Student: The target is a Methylobacterium protein, the type II secretion system protein GspE N-terminal domain-containing protein, or possibly one domain of it. Its sequence is: MATDRTINVLLRQGLLSQGDVDAVSDAIIATPSSRLVPVGAAHTLNLTRFLRTHAFVGKTLRDPDASLTLKKAALNKVILMAQLEVR

The starting design is a 63-residue minibinder: SPEVMRTVNEILEELKPIKGMEDQFAHIFEKIKELHKKGMPIEDVIEIFNKAFKAVEEEWARQ

The predicted pose of the binder on its target:
């Protein structure tokens, strides 16, 4: 049940596109202090919970030695594990 | 590439004493940041990250 709403599962089901994933990653990089991030038309990421679960992501986002390209590549992979809420 | 696969295997060996999945992910990311800073092309760094990350995911899924 809980794994049915991860970004990875929703991508495989065609309910999200790679464009939706790119948009979420860009939004997180732009405003990492956000609590909630819209994902596609029907879902929401609880960013506070995601960063609490994956503490290294928050550290990476704040790391001046990590290029923007590297941050986005890593986030695009790690975010696939994120569980979403239905709006 | 043989260099990419050697690097992936080295990272996976370094992960063995690390007991938490999230700590293993953190180690992978610190390692790839070092590789990129030392001049490894970004496409190779991303491939290493993806392969190591997948190996960790699969190992933890078996438990």

How does it sit on the target?

Tutor: It lies against a largely helical surface, using its second and third helices. From binder helix 2, Glu22 meets target His54, Phe25 meets target Phe56, and Phe29 rests on target Thr60, Leu70 and Ala74. Binder Lys33 and Lys37 form salt bridges with target loop residues Asp63 and Asp65, while binder Glu30 puts a like charge near Asp63. From helix 3, Ile42 touches target Thr69 and Leu70, Phe49 touches target Ala74 and Lys77, and Phe53 also leans on that lysine. Every structure and every effect on binding here is a computational prediction, not a measurement.

Student: The first candidate is E57M. What does that mutation do?

Tutor: Binder Glu57, in helix 3, has no consistent contact with the target. Methionine here is expected to reduce affinity, so the starting design remains the current lead. The candidate cannot be placed reliably on the target, and the contacts do not explain why.

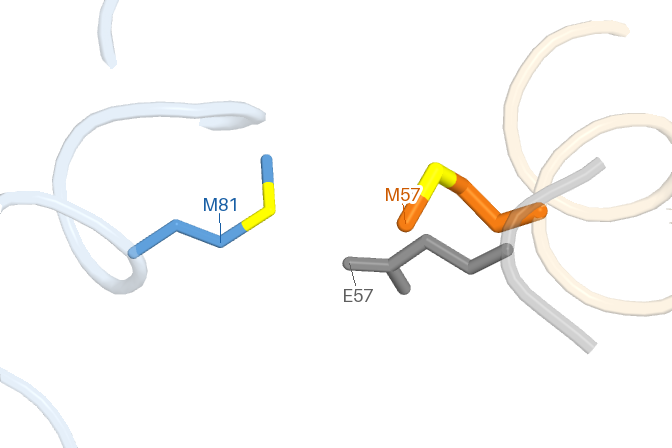
E57M is shown with target Met81, with the old side chain in gray, the new one in orange and the target in blue. Dashes in these pictures mark polar contacts in a single prediction; the discussion ignores those that don't recur across predictions.

Student: What about F25Y together with I42R?

Tutor: Binder Phe25 lies against target Phe56, and binder Ile42 against target Thr69 and Leu70. The pair is expected to reduce affinity sharply, and no dependable binding arrangement emerges. A hydroxyl and a positive charge may both be awkward at largely nonpolar contacts, though their effects cannot be separated.

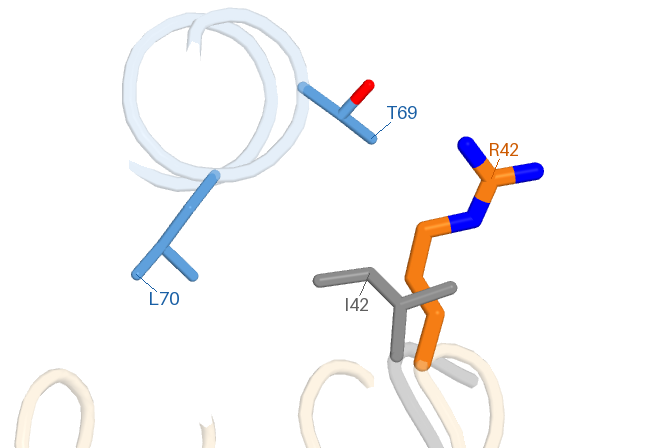
I42R is shown with target Thr69 and Leu70, with the candidate overlaid on the earlier design's pose.

Student: And V45L with N50S?

Tutor: Both are in binder helix 3, where Val45 grazes target Leu70 and Asn50 grazes target Lys77. A large reduction in affinity is expected. The binder's placement becomes uncertain, and such light original contacts do little to explain the loss.

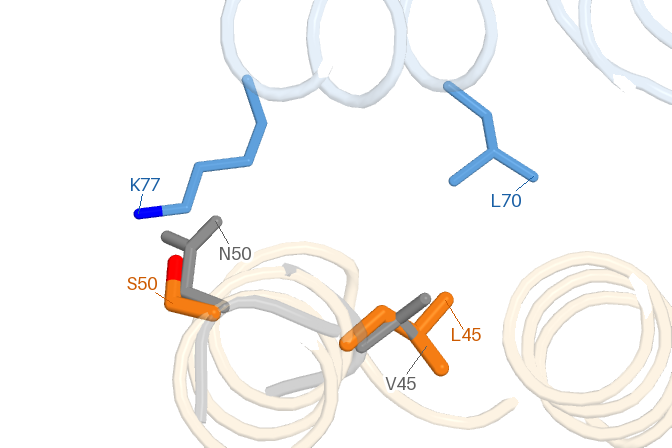
V45L and N50S are shown with target Leu70 and Lys77, overlaid on the earlier design's pose.

Student: How does K33S fare?

Tutor: Binder Lys33 lies along target Asp63 and Leu70, pairing its charge with the aspartate. Serine is expected to reduce affinity. There is no trustworthy pose to inspect, but a short, neutral side chain would presumably give up both the salt bridge and the packing.

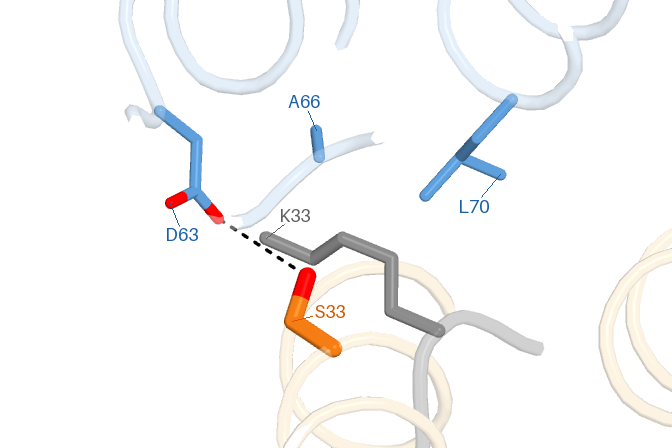
K33S is shown with target Asp63, Ala66 and Leu70.

Student: Suppose that position takes K33Y, alongside E22L?

Tutor: That replaces the same lysine at target Asp63, plus the glutamate resting on target His54. Affinity is expected to fall steeply, and the binder finds no well-defined position. Removing two charged groups that face polar target loop residues may be the cause, but neither mutation can be singled out.

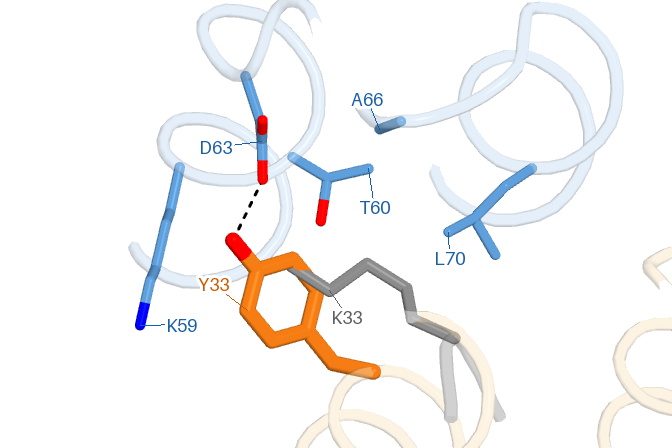
K33Y is shown with target Lys59, Thr60, Asp63, Ala66 and Leu70.

Student: What happens with I32A and F53M?

Tutor: Binder Ile32, in helix 2, only brushes target Leu70, while binder Phe53 rests on target Lys77. Together the mutations are expected to enhance affinity greatly, and this candidate becomes the current lead.

Ala32 now sits against target Leu70, and Met53 keeps the contact with target Lys77. Elsewhere, binder Met21, Phe25 and Phe29 gain contacts with target Met81, Val78 and Phe56, respectively. Binder Lys37 loses its salt bridge, and binder Phe49 leaves target Lys77. Less bulky side chains may let the helices settle more snugly on the nonpolar surface, though the credit belongs to the pair.

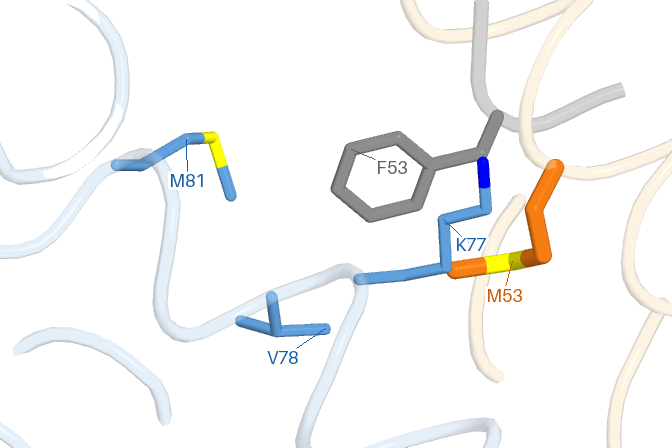
F53M is shown with target Lys77, Val78 and Met81.

Student: On that lead, what does F29G do?

Tutor: Binder Phe29 is central, touching target Phe56, Thr60, Ala66, Leu70 and Ala74. Glycine is expected to reduce affinity severely, and it leaves no reliable pose. Losing the ring probably empties the middle of the interface, and glycine also tends to destabilize helices.

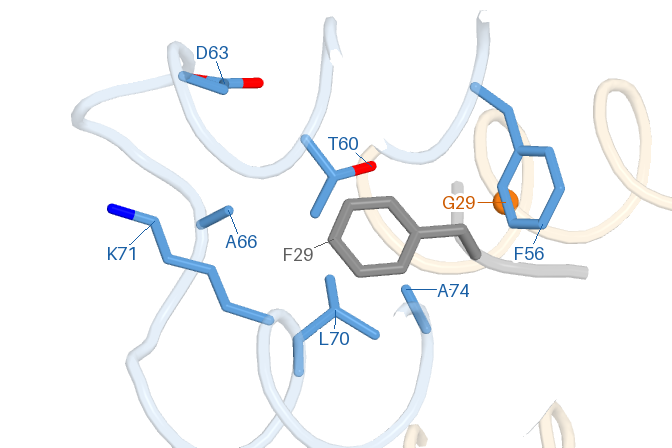
F29G is shown with target residues including Phe56, Thr60, Ala66, Leu70 and Ala74.

Student: What about I46V?

Tutor: Binder Ile46, in helix 3, presses on target Thr69, Leu70 and Ala73. Enhanced affinity is expected, so Val46 joins the current lead. Valine, one carbon smaller, only skims target Thr69 and Ala73. Isoleucine may have been crowding this spot, a reminder that more contact need not mean a better fit.

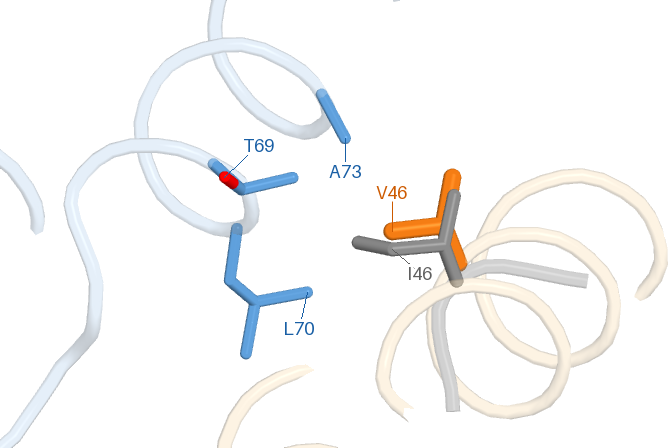
I46V is shown with target Thr69, Leu70 and Ala73.

Student: And N50D?

Tutor: In the current lead, binder Asn50 lies against target Lys77. The mutation is expected to reduce affinity. Aspartate still touches the lysine but forms no salt bridge with it. Perhaps the new charge sheds some surrounding water without gaining a well-placed partner.

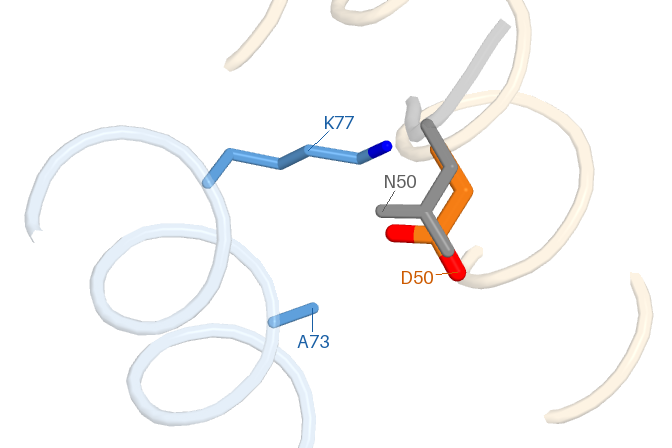
N50D is shown with target Ala73 and Lys77.

Student: How does M53I compare with the lead?

Tutor: Binder Met53 also rests on target Lys77. With isoleucine, reduced affinity is expected. That contact persists, but binder Glu22 loses a hydrogen bond to the backbone of target Phe56. A stiffer, branched side chain may shift the binder enough to disturb that bond.

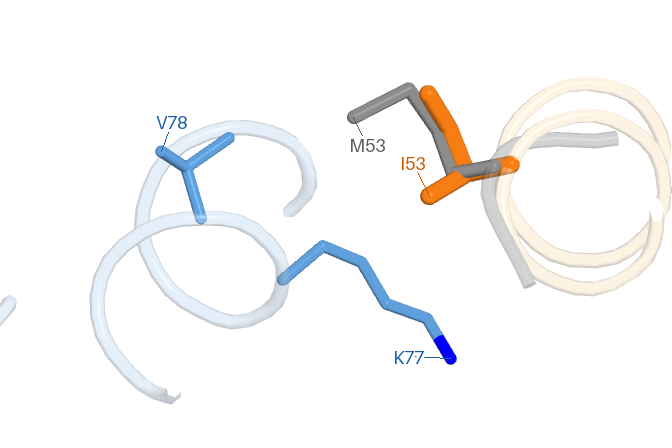
M53I is shown with target Lys77 and Val78.

Student: What comes of combining F29Y and F49L?

Tutor: Binder Phe29 fills the central patch around target Phe56 and Leu70, and binder Phe49 covers target Leu70, Ala73 and Ala74. This candidate is expected to reduce affinity. Both replacements keep their partners, and Tyr29 adds a hydrogen bond to target Asp63. Binder Lys33 and Met53 gain contacts with target Leu70 and Ala74, respectively, while binder Phe25 loses target Met81. The nonpolar fit may be poorer despite the added bond, but either mutation could be responsible.

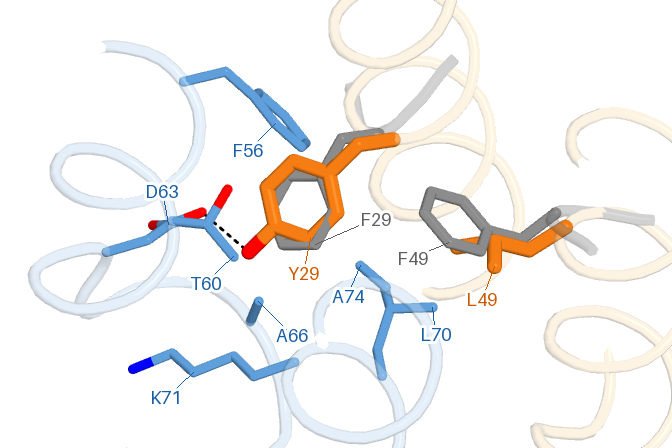
F29Y and F49L are shown with target residues including Phe56, Asp63, Leu70 and Ala74.

Student: What does E22Y do?

Tutor: In the current lead, binder Glu22 touches target His54 and hydrogen bonds both to it and to the backbone of target Ala55 and Phe56. Tyrosine is expected to reduce affinity. It retains the His54 interactions and reaches target Met81, but the backbone bonds vanish and binder Phe25 loses target Val78. A carboxylate probably suits the exposed backbone NH groups at the start of this target helix better than a ring does.

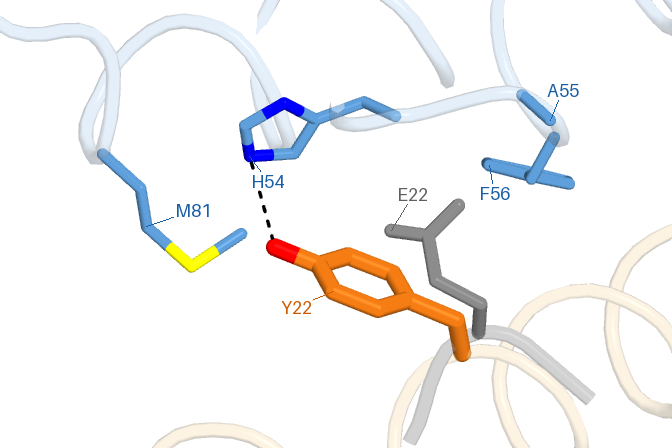
E22Y is shown with target His54, Ala55, Phe56 and Met81.

Student: And E22G at the same position?

Tutor: This removes the same glutamate from target His54, Ala55 and Phe56, and a reduction in affinity is again expected. Glycine makes only glancing contact with Phe56. Binder Lys37 regains its salt bridge with target Asp65, apparently too little to make up for the missing hydrogen bonds.

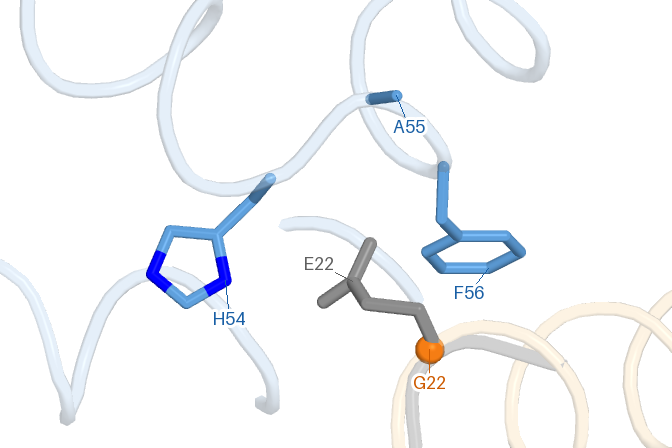
E22G is shown with target His54, Ala55 and Phe56.

Student: How about A26V with I42S?

Tutor: Binder Ala26, in helix 2, sits against target Phe56, and binder Ile42 against target Thr69. The combination is expected to reduce affinity greatly. Val26 still meets Phe56, but Ser42 has no lasting target contact. Binder Phe29 and Lys33 pick up target Asp63 and Asp65, respectively, while binder Glu22 loses its backbone bond to target Phe56. Crowding at position 26, lost packing at 42, or both may shift the binder.

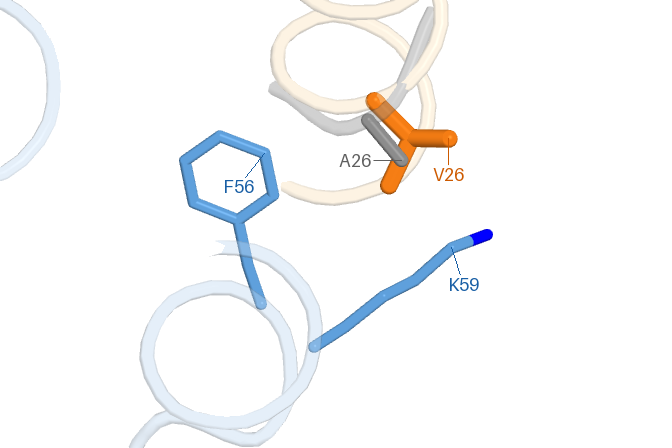
A26V is shown with target Phe56 and Lys59.

Student: What is predicted for F29D with V46W?

Tutor: Binder Phe29 occupies the central nonpolar patch, and binder Val46 lightly touches target Thr69 and Ala73. A steep reduction in affinity is expected, with no credible placement of the binder. Aspartate would bring charge into a hydrophobic site, and tryptophan would add bulk where trimming was favored. Either could account for it.

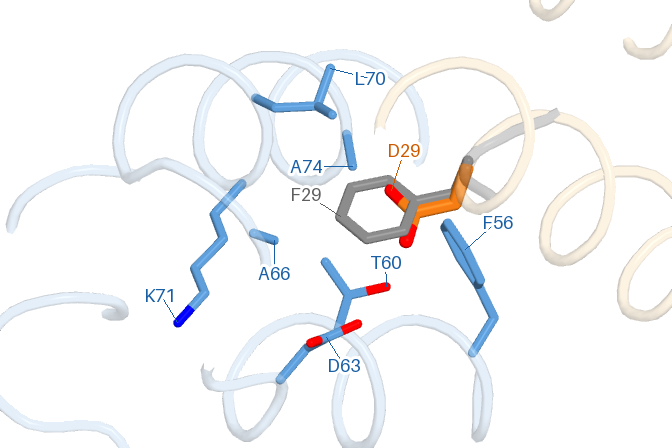
F29D is shown with target residues including Phe56, Thr60, Leu70 and Ala74, overlaid on the earlier design's pose.

Student: And F25L with N50E?

Tutor: Binder Phe25 spans target Phe56, Val78 and Met81, while binder Asn50 rests on target Lys77. These mutations are expected to reduce affinity. Leu25 keeps only target Phe56, and Glu50 just grazes target Ala73 and Lys77. Binder Glu57 gains a salt bridge with that lysine, but the packing lost across the two sites probably outweighs it.

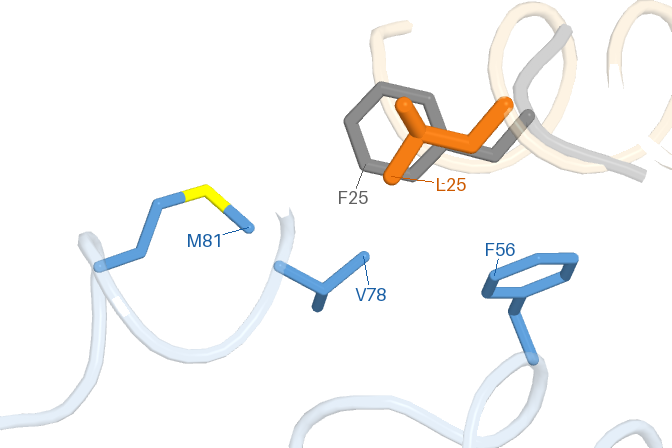
F25L is shown with target Phe56, Val78 and Met81.

Student: What does E57M do on the current lead?

Tutor: Here binder Glu57 makes faint contact with target Lys77. Methionine is now expected to enhance affinity, and it is kept. Met57 lies against target Lys77 and Met81, plausibly extending the nonpolar interface. The same mutation was unfavorable in the starting design, so the intervening changes may have brought this position within useful reach of the target.

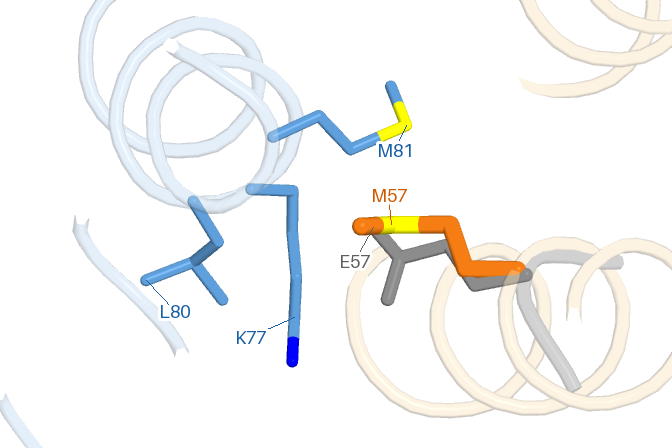
E57M is shown with target Lys77, Leu80 and Met81.

Student: Which design comes out best overall?

Tutor: The one carrying I32A, I46V, F53M and E57M. Together they are expected to enhance affinity greatly over the start, and the interface is predicted with confidence. Its sequence is: SPEVMRTVNEILEELKPIKGMEDQFAHIFEKAKELHKKGMPIEDVVEIFNKAMKAVMEEWARQ

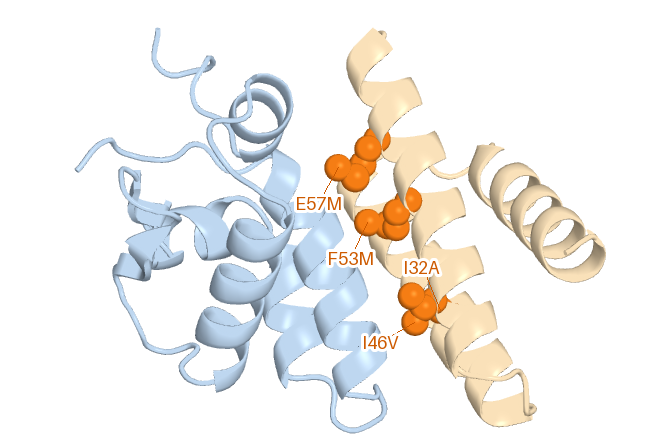
The whole final complex is shown with the target in pale blue, the binder in pale orange and the side chains that differ from the start as orange spheres.

Student: So what does this target want from a binder?

Tutor: The predictions favor a hydrophobic core with polar anchors at its edges. Binder Phe29 covers the patch around target Phe56, Leu70 and Ala74, flanked by binder Phe25 and Phe49. Methionines at binder positions 21, 53 and 57 cover target Lys77 and Met81, and binder Ile42 meets target Thr69. Small nonpolar residues appear to suit binder positions 26, 32 and 46, although only 46 was changed alone. At the edges, the predictions favor binder Glu22 for hydrogen bonds to target His54 and the adjacent backbone, binder Lys33 for a salt bridge with target Asp63, and neutral Asn50 beside target Lys77.

They disfavor removing the ring at binder position 29, giving up either polar anchor, and placing aspartate at 50 or isoleucine at 53. Judging only from paired mutations, they also disfavor polar residues at 42, extra bulk at 26, and replacing the phenylalanines at 25 and 49.